# Redesigning a minibinder against a DUF4440 domain-containing protein

The target, a DUF4440 domain-containing protein from Actinomycetes: MTVHEPHLRPEHTAPEGVEDPAELPEAFARAFNAGDLAAVDRLFEPGAVRVLRPGEVVVGDDRRAATASFLALGIPIRLSPRHTYVHDDLALIIGDYRIVGTTPDGKAVHHEGSATDVARRGPDGRWRYAIDNPPGVDRA

The starting design, a 63-residue minibinder: MSEEEERMEVIEEILERLKERLSEEEIEKVKNNDPFMRLLYEYGFGNPDRVVELVVEVFKMRR

Co-folded model of the target and the binder:
């Protein structure tokens, strides 16, 4: 008697990082649009930096809280990648983002711009955001 | 009653609910850090249950 192991890979465990840094924007958008804070966070290094506004950065729990604020909008993000430049274990990822719509309680929201992000390949060979810079080249 | 006063009342309600889920140190971090207070201020009125769960999730992910 042969027993086939019916191990289906459960989809409830989001992958940590990506194989190709050019995939990070799409992976981010999928996790973000699912409203899944933990899945979004797993695309970031634990010590990743987020630029809140030009010249101001947050890390750790403050970074995660900033992500949670965008999730709380309840509005999908649209990402349009432009360029991914890779050298060794570093990637510069440039793309346009748009969160434009109306919250569930009727508030109009308009967030858009061009992000300049940095990803890094970890010891496991997987790429994660190290610097999340939605303001891009904006001035204060 | 102003909109600002209504938002502050919701913030206090959310903080009281969070005290049942978070440590005193975590509550002080929420109260003293702009990203958390913006989350409570901007989104607490419209969706307080979701905001409570998002804050709890932040602290839960790395414990």
């Amino acid at each position: 008697m042969t027993v086939h192991e019916p191990h289906l890979r459960p989809e409830h465990t989001a992958p940590e990082g990506v194989e190709d840094p050019a995939e990070l924007p799409e992976a981010f958008a999928r996790a973000f649009n699912a409203g899944d804070l933990a899945a979004v966070d797993r695309l970031f290094e634990p010590g990743a930096v987020r630029v809140l506004r030009p010249g101001e950065v947050v890390v750790g729990d403050d970074r995660r809280a900033a992500t949670a604020s965008f999730l709380a909008l309840g509005i999908p993000i649209r990402l349009s990648p432009r360029h991914t430049y890779v050298h060794d274990d570093l990637a510069l990822i440039i793309g346009d983002y748009r969160i434009v719509g109306t919250t569930p309680d009727g508030k109009a929201v308009h967030h858009e711009g061009s992000a300049t992000d940095v990803a890094r390949r970890g010891p496991d060979g997987r790429w994660r955001y190290a610097i999340d810079n939605p303001p891009g080249v904006d001035r204060a | 009653m102003s909109e600002e006063e209504e938002r502050m009342e919701v913030i206090e309600e959310i903080l009281e609910r969070l005290k049942e889920r978070l440590s005193e140190e975590e509550i002080e971090k929420v109260k003293n850090n702009d990203p958390f207070m913006r989350l409570l201020y901007e989104y607490g009125f419209g969706n307080p249950d979701r905001v409570v769960e998002l804050v709890v999730e932040v602290f839960k992910m790395r414990r």

The site centred on a helical stretch of the target, where acidic D61 and D62 led past R64 into the small side chains of A65, A68, S69 and A72, with L37 and A38 alongside. The binder covered it mainly with helix 3 (P35, F36, L39, Y43) and helix 4 (L54, E57, V58, F59, M61).

All structures and binding outcomes here were computed, and none was measured. Each mutant was built on, and compared with, the best design so far, called the template.

## 1. P35V/F36L/F59N

P35V/F36L/F59N was less likely to bind than the starting design, by the model. Binder P35 had rested on target D62, F36 on target D61 and A65, and F59 on target D61. The mutant could not be placed reliably, so its contacts were unknown, but losing both aromatic rings may have left too little to pack around target D61.

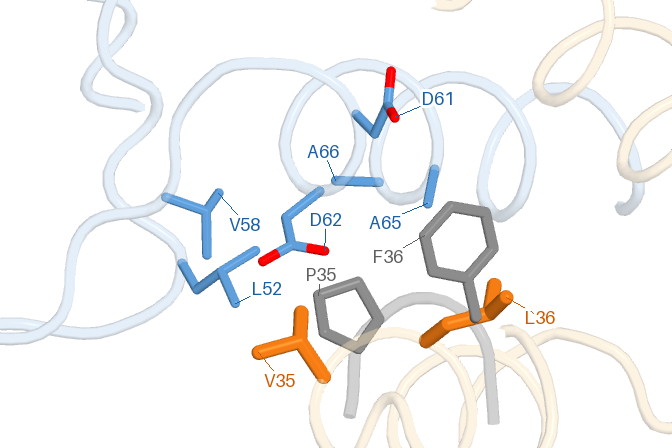
P35V and F36L near target D61, D62 and A65, with old side chains gray, new ones orange and target residues blue. Each close-up shows one of several predicted models, with close polar atoms joined by dashes; the text follows the consensus of the predictions, so the two can differ.

## 2. D34S/F36Y/R50L

The model also rated D34S/F36Y/R50L less likely to bind. It removed the carboxylate through which binder D34 had paired with target R53, and the arginine that had hydrogen-bonded to the backbone of target G35. It also added a hydroxyl to the ring lying on target D61 and A65. No dependable pose emerged to suggest which change mattered.

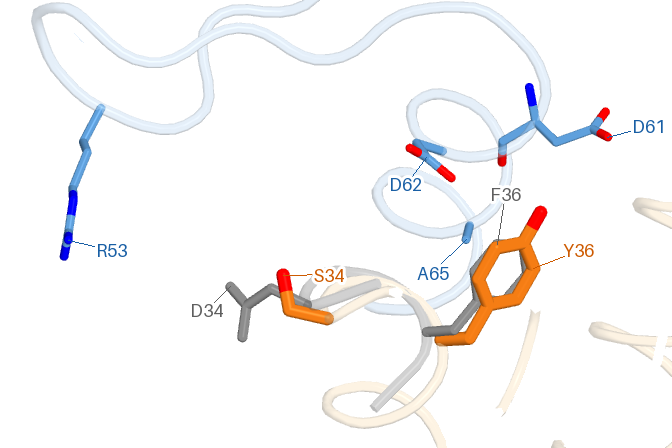
F36Y and D34S with target R53, D61, D62 and A65.

## 3. E42Y/Y43M/V58W

With E42Y/Y43M/V58W, predicted binding became far less likely. In the template, binder E42 formed a salt bridge with target K107, Y43 covered target S69, A72 and L73, and V58 sat against target D61 and R64. The new arrangement was uncertain, though tyrosine could not supply the charge and tryptophan may have been too large for the valine's place.

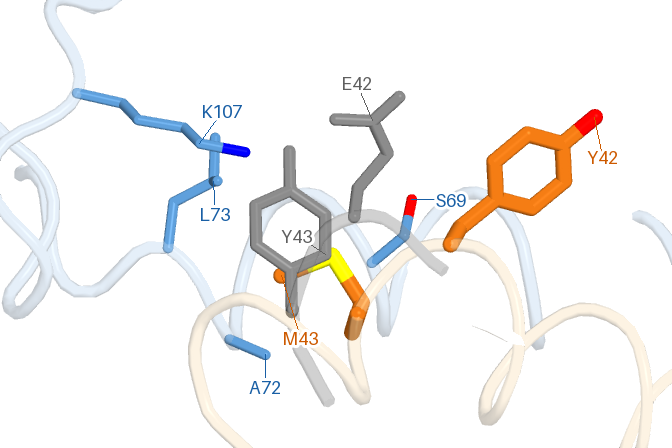
Y43M and E42Y with target S69, A72, L73 and K107.

## 4. L39I/Y43S/F59R

L39I/Y43S/F59R came out far less likely to bind in the model. Binder L39 had lain over target A68 and S69, and isoleucine moved its branch point closer to the backbone. The other mutations removed rings that had met target A72 and D61, at opposite ends of the site. Poorer packing seemed plausible, but there was no trustworthy complex to inspect.

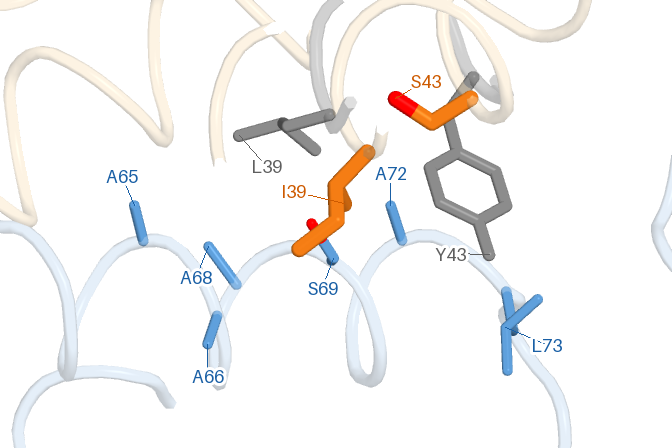
L39I and Y43S, superposed on the earlier pose, with target A68, S69, A72 and L73.

## 5. K29H/V58I/M61L

K29H/V58I/M61L was far more likely to bind, by the model, and became the template. Binder K29's salt bridge to target D61 gave way to a hydrogen bond from H29 to target D62. Binder I58 kept valine's contacts with target D61 and R64 and, with its extra carbon, also reached A65. Binder L61 met the same target residues as methionine had: L37, A38, D41 and R64.

Isoleucine may have filled a small gap, and leucine has less flexibility to lose on binding than methionine. Because the mutations arrived together, none could be credited alone.

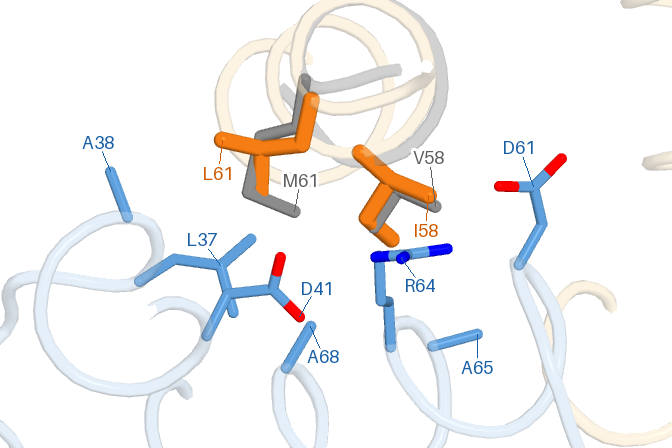
M61L and V58I with target L37, A38, D41, D61, R64 and A65.

## 6. R7Y/L39N/R62I

Against the new template, R7Y/L39N/R62I was predicted to be far less likely to bind. It removed the positive charge of binder R7 near target K107, but also that of binder R62, which had paired with target D61. Asparagine put a polar amide where leucine had covered target A68 and S69. Burying an amide without partners is costly, although the pose was too uncertain to show whether that happened.

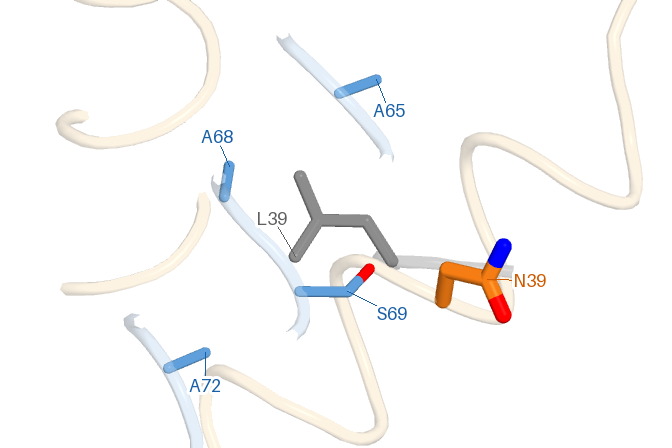
L39N, superposed on the earlier pose, with target A65, A68, S69 and A72.

## 7. F36W/L39Y

F36W/L39Y made binding far less likely in the model. Binder F36 and L39 had sat a turn apart, against target D61 and A65 and target A68 and S69 respectively. The mutant found no convincing placement. Small target side chains let helices approach closely, so the larger replacements may have held the two apart.

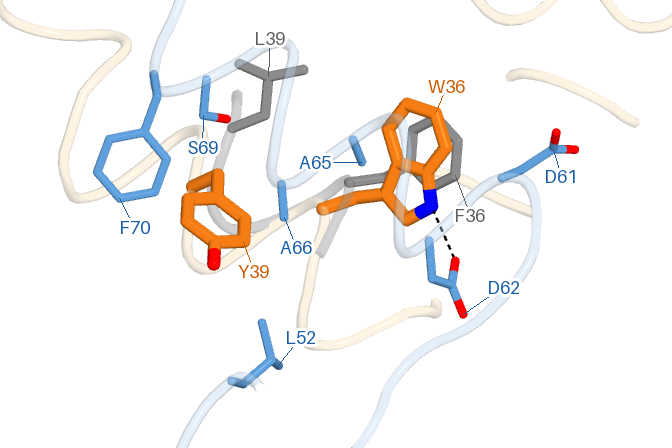
L39Y and F36W with target D61, A65, S69 and F70.

## 8. N33Q/L61K

By the model, N33Q/L61K was much less likely to bind. Binder N33 had leaned on target D62 from a loop, while L61 nestled among target L37, A38, D41 and R64. Lysine would bring a charge close to greasy and positively charged groups there, perhaps outweighing any attraction to the aspartate. The new contacts could not be resolved, and the longer glutamine may also have contributed.

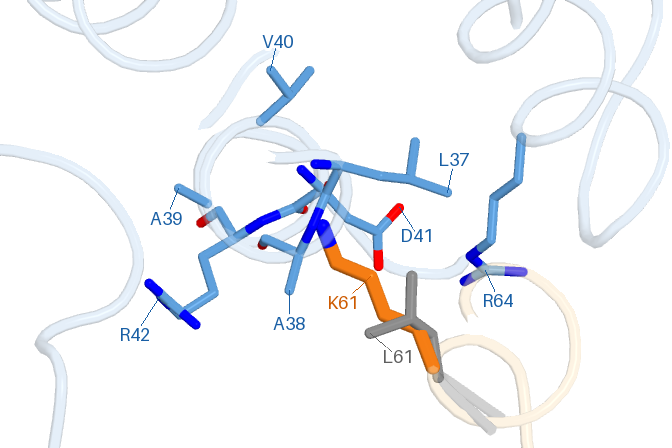
L61K, superposed on the earlier pose, with target L37, A38, D41 and R64.

## 9. S2T/P35V/Y43N

The model judged S2T/P35V/Y43N far more likely to bind, and all three mutations were carried forward. Where proline had touched target D62, binder V35 lay on target A65 and A66, a natural match for a small hydrophobic side chain. Binder N43 gave up tyrosine's reach to target L73, stayed on A72 and hydrogen-bonded to the backbone of S69. Binder N33 also turned its contact with target D62 into a hydrogen bond, while binder position 2 had no lasting contact before or after.

P35V had also appeared in mutant 1, a reminder that a losing combination does not condemn each of its members.

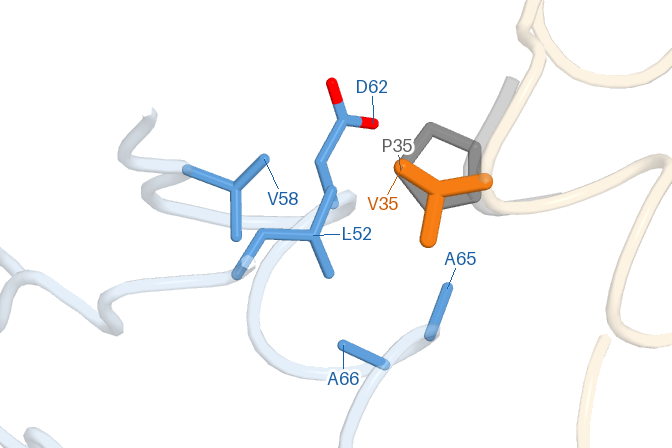
P35V with target D62, A65 and A66.

## 10. E57L/R63V

E57L/R63V left the design far less likely to bind, by the model. Although close to the like charge of target D36, binder E57 had touched target L37 and hydrogen-bonded to the backbone of A38. Binder R63 had formed a salt bridge with target E16. The mutant docked differently, with L57 on target V49 and I131 and V63 making no consistent contact. The lost polar interactions may have helped specify the original orientation.

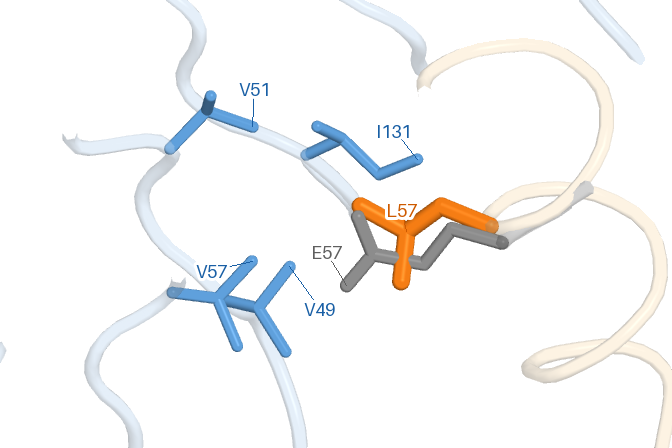
E57L, with the old binder superposed on the new pose, near target V49 and I131.

## 11. V35P/N43Y

The reversion V35P/N43Y was far less likely to bind in the prediction. The pose shifted, binder P35 returned to target D62, and Y43 again covered target S69, A72 and L73. The hydrogen bonds from binder positions 33 and 43 disappeared. Since T2 remained, S2T alone could not account for the gain in mutant 9. The V35/N43 pair mattered, though their separate shares stayed unknown.

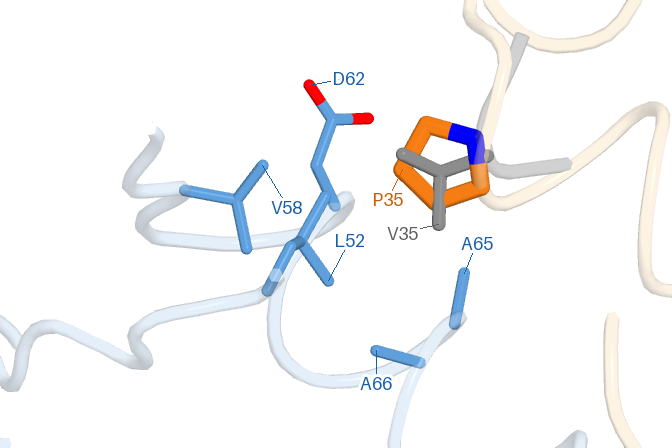
V35P with target D62, A65 and A66.

## 12. R7D/L39Y/G46K

For R7D/L39Y/G46K, modelled binding was far less likely. Aspartate might have complemented target K107, and lysine target D105, which binder G46 had only grazed, but no reliable structure supported either pairing. As in mutant 7, tyrosine may have been too bulky to replace the leucine on target A68 and S69.

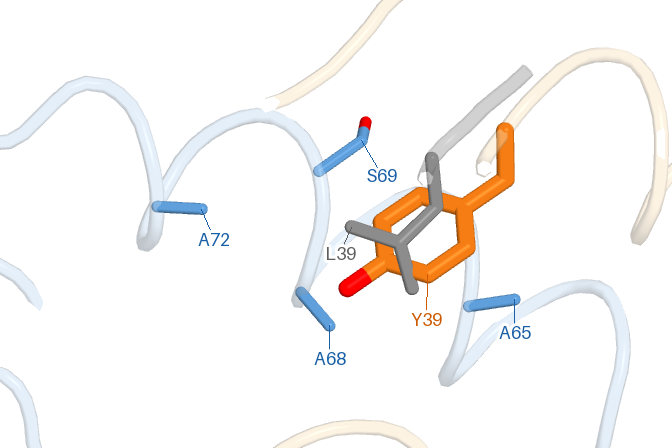
L39Y with target A65, A68, S69 and A72.

## 13. L39I/N43W/I58W

The model found L39I/N43W/I58W much less likely to bind. The mutations reshaped the side chain over target A68, removed the amide bonded to the backbone of target S69, and put a large ring where isoleucine had fitted against target D61, R64 and A65. Crowding was a reasonable guess, but the binder's position remained undetermined.

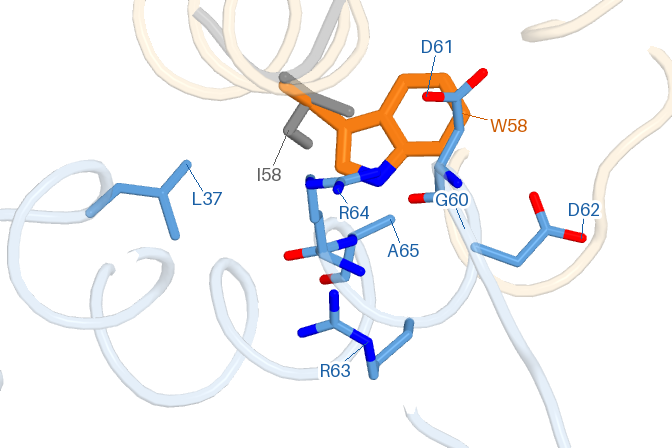
I58W, superposed on the earlier pose, with target L37, D61, R64 and A65.

## 14. E57S/L61I/R62K

E57S/L61I/R62K was less likely to bind, by the model. Binder I61 kept leucine's target neighbours, and K62 preserved the salt bridge to target D61. Binder S57, however, only brushed target L37 and lacked the bond to the backbone of A38. Elsewhere, binder L54 gained contact with target L71, while N43 lost its bond to target S69. The missing hydrogen bonds may have outweighed the relief of repulsion near target D36.

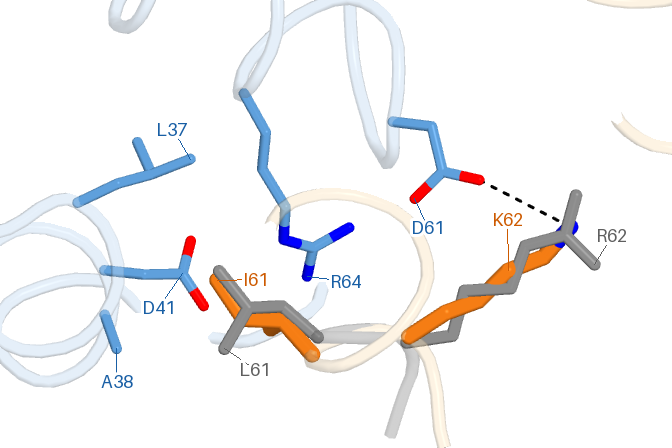
L61I and R62K with target L37, A38, D41, D61 and R64.

## 15. F45L/R62G

F45L/R62G was predicted to be more likely to bind and became the template. Binder F45 had only skimmed target D105, and L45 made no persistent contact. Binder G62 surrendered the salt bridge to target D61, retaining marginal contact with that residue and target R64. The contacts did not explain the gain, but the salt bridge was evidently dispensable in this setting.

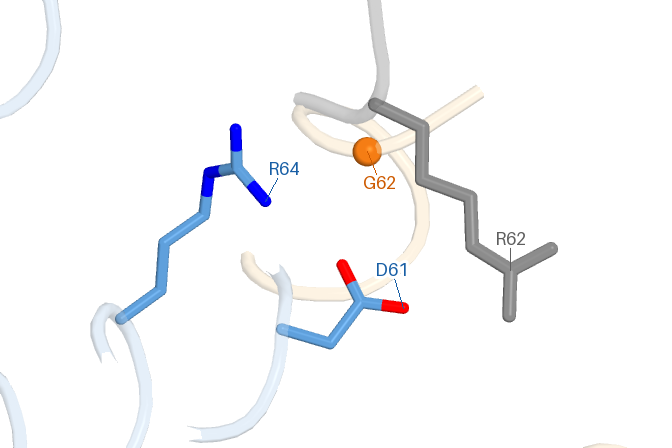
R62G with target D61 and R64.

## 16. R50H/E57F

With R50H/E57F, the model put binding as far less likely. The shorter histidine lost arginine's hydrogen bond to the backbone of target G35 and scarcely reached target A72. Binder F57 lay on target L37 and A38, without glutamate's unfavorable charge near D36. That packing looked reasonable, which cast suspicion on the lost hydrogen bond without clearing the phenylalanine.

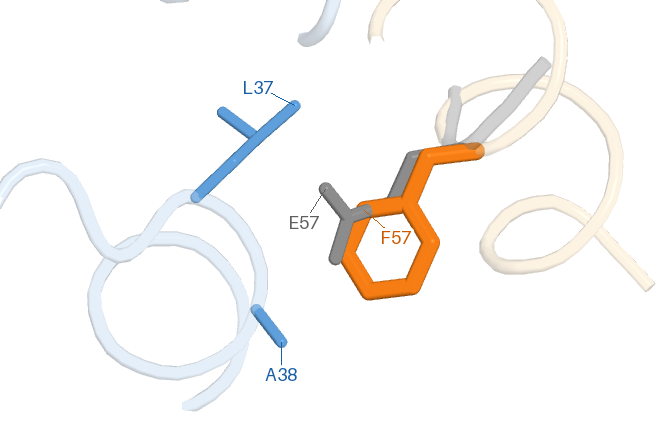
E57F with target L37 and A38.

## 17. N33R/F36N/I58F

N33R/F36N/I58F was far less likely to bind, according to the model. In a shifted pose, binder R33 hardly met target D62, and H29 also lost its hydrogen bond there. Binder N36 bonded to the backbone of target D62 and touched A65 and A66, while binder V35 slipped off target A65. Binder F58 kept isoleucine's partners, and R50 gained contact with target A72. The new contacts apparently did not repay the disruption.

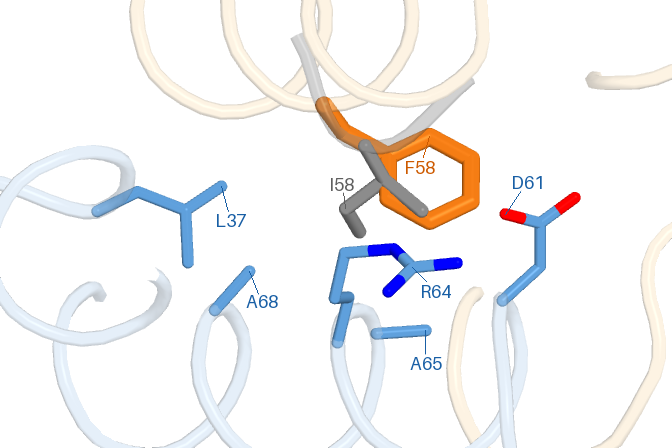
I58F with target L37, D61, R64, A65 and A68.

## 18. R7N/N43A/E57G

Predicted binding was far less likely for R7N/N43A/E57G. Binder A43 still touched target A72 but had no amide to bond to the backbone of S69. Binder G57 nearly lost target L37, and N7 had no stable partner. Removing like charges near target K107 and D36 was therefore not enough to compensate, and glycine may also have loosened the binder's helix 4.

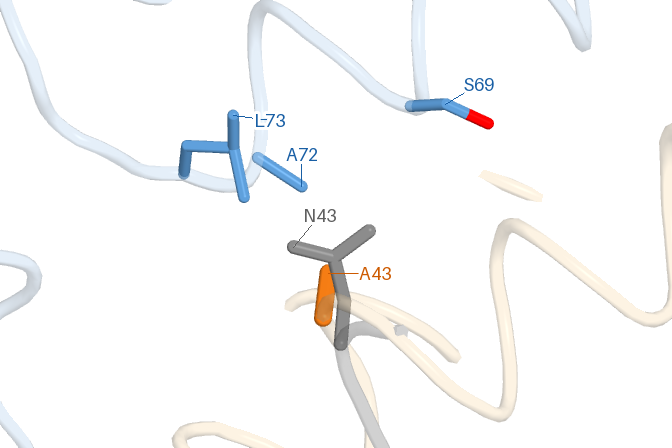
N43A with target S69, A72 and L73.

## 19. F36W/L39Y/R50N

F36W/L39Y/R50N was far less likely to bind, by the model. The binder moved, so that W36 lost phenylalanine's hold on target D61 and A65, and Y39 met target T116 instead of A68 and S69. Binder N50 lacked the bond to target G35 and lay at the fringe of target V51, P54 and N133. This again suggested that larger rings fitted poorly on this face of the binder's helix 3.

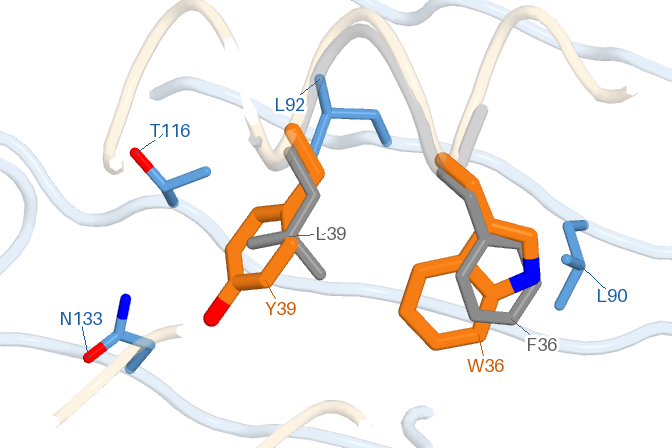
L39Y and F36W, with the old binder superposed on the new pose, near target L90, L92, T116 and N133.

## The resulting design

The best design was mutant 15, which carried S2T/K29H/P35V/Y43N/F45L/V58I/M61L/R62G, accumulated from mutants 5, 9 and 15. By the model, it was far more likely to bind than the start, and its interface was predicted with confidence.

Its sequence: MTEEEERMEVIEEILERLKERLSEEEIEHVKNNDVFMRLLYENGLGNPDRVVELVVEIFKLGR

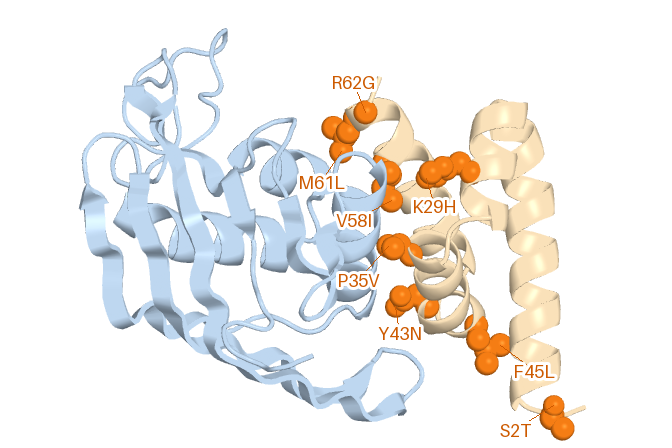
The whole final complex, with the target pale blue, the binder pale orange and side chains that differ from the start as orange spheres.

## What this target wants from a binder

The predictions favored a closely fitted hydrophobic face over the target's alanine-rich helix and neighbouring L37. On binder helix 3, that meant a small branched valine at 35, phenylalanine at 36 and leucine at 39, together covering target A65, A66, A68 and S69. On helix 4, it meant aliphatic L54, I58 and L61, with F59 beside target D61. Binder L54 was never varied, so its role rested on contacts alone.

Around that face, the favored designs made hydrogen bonds: binder H29 and N33 to target D62, N43 to the backbone of target S69, and the long R50 to the backbone of target G35. Charge matching was a poorer guide. Salt bridges to target D61 were lost in improved designs, and every mutant that replaced binder R7 or E57 fared worse, despite their like-charged neighbours.

The predictions argued against larger rings at binder positions 36, 39 and 58, polar or charged replacements at 36, 39, 59 and 61, and giving up the backbone hydrogen bonds at 43 and 50. Because every mutant combined changes, these preferences were better supported as a set than one residue at a time.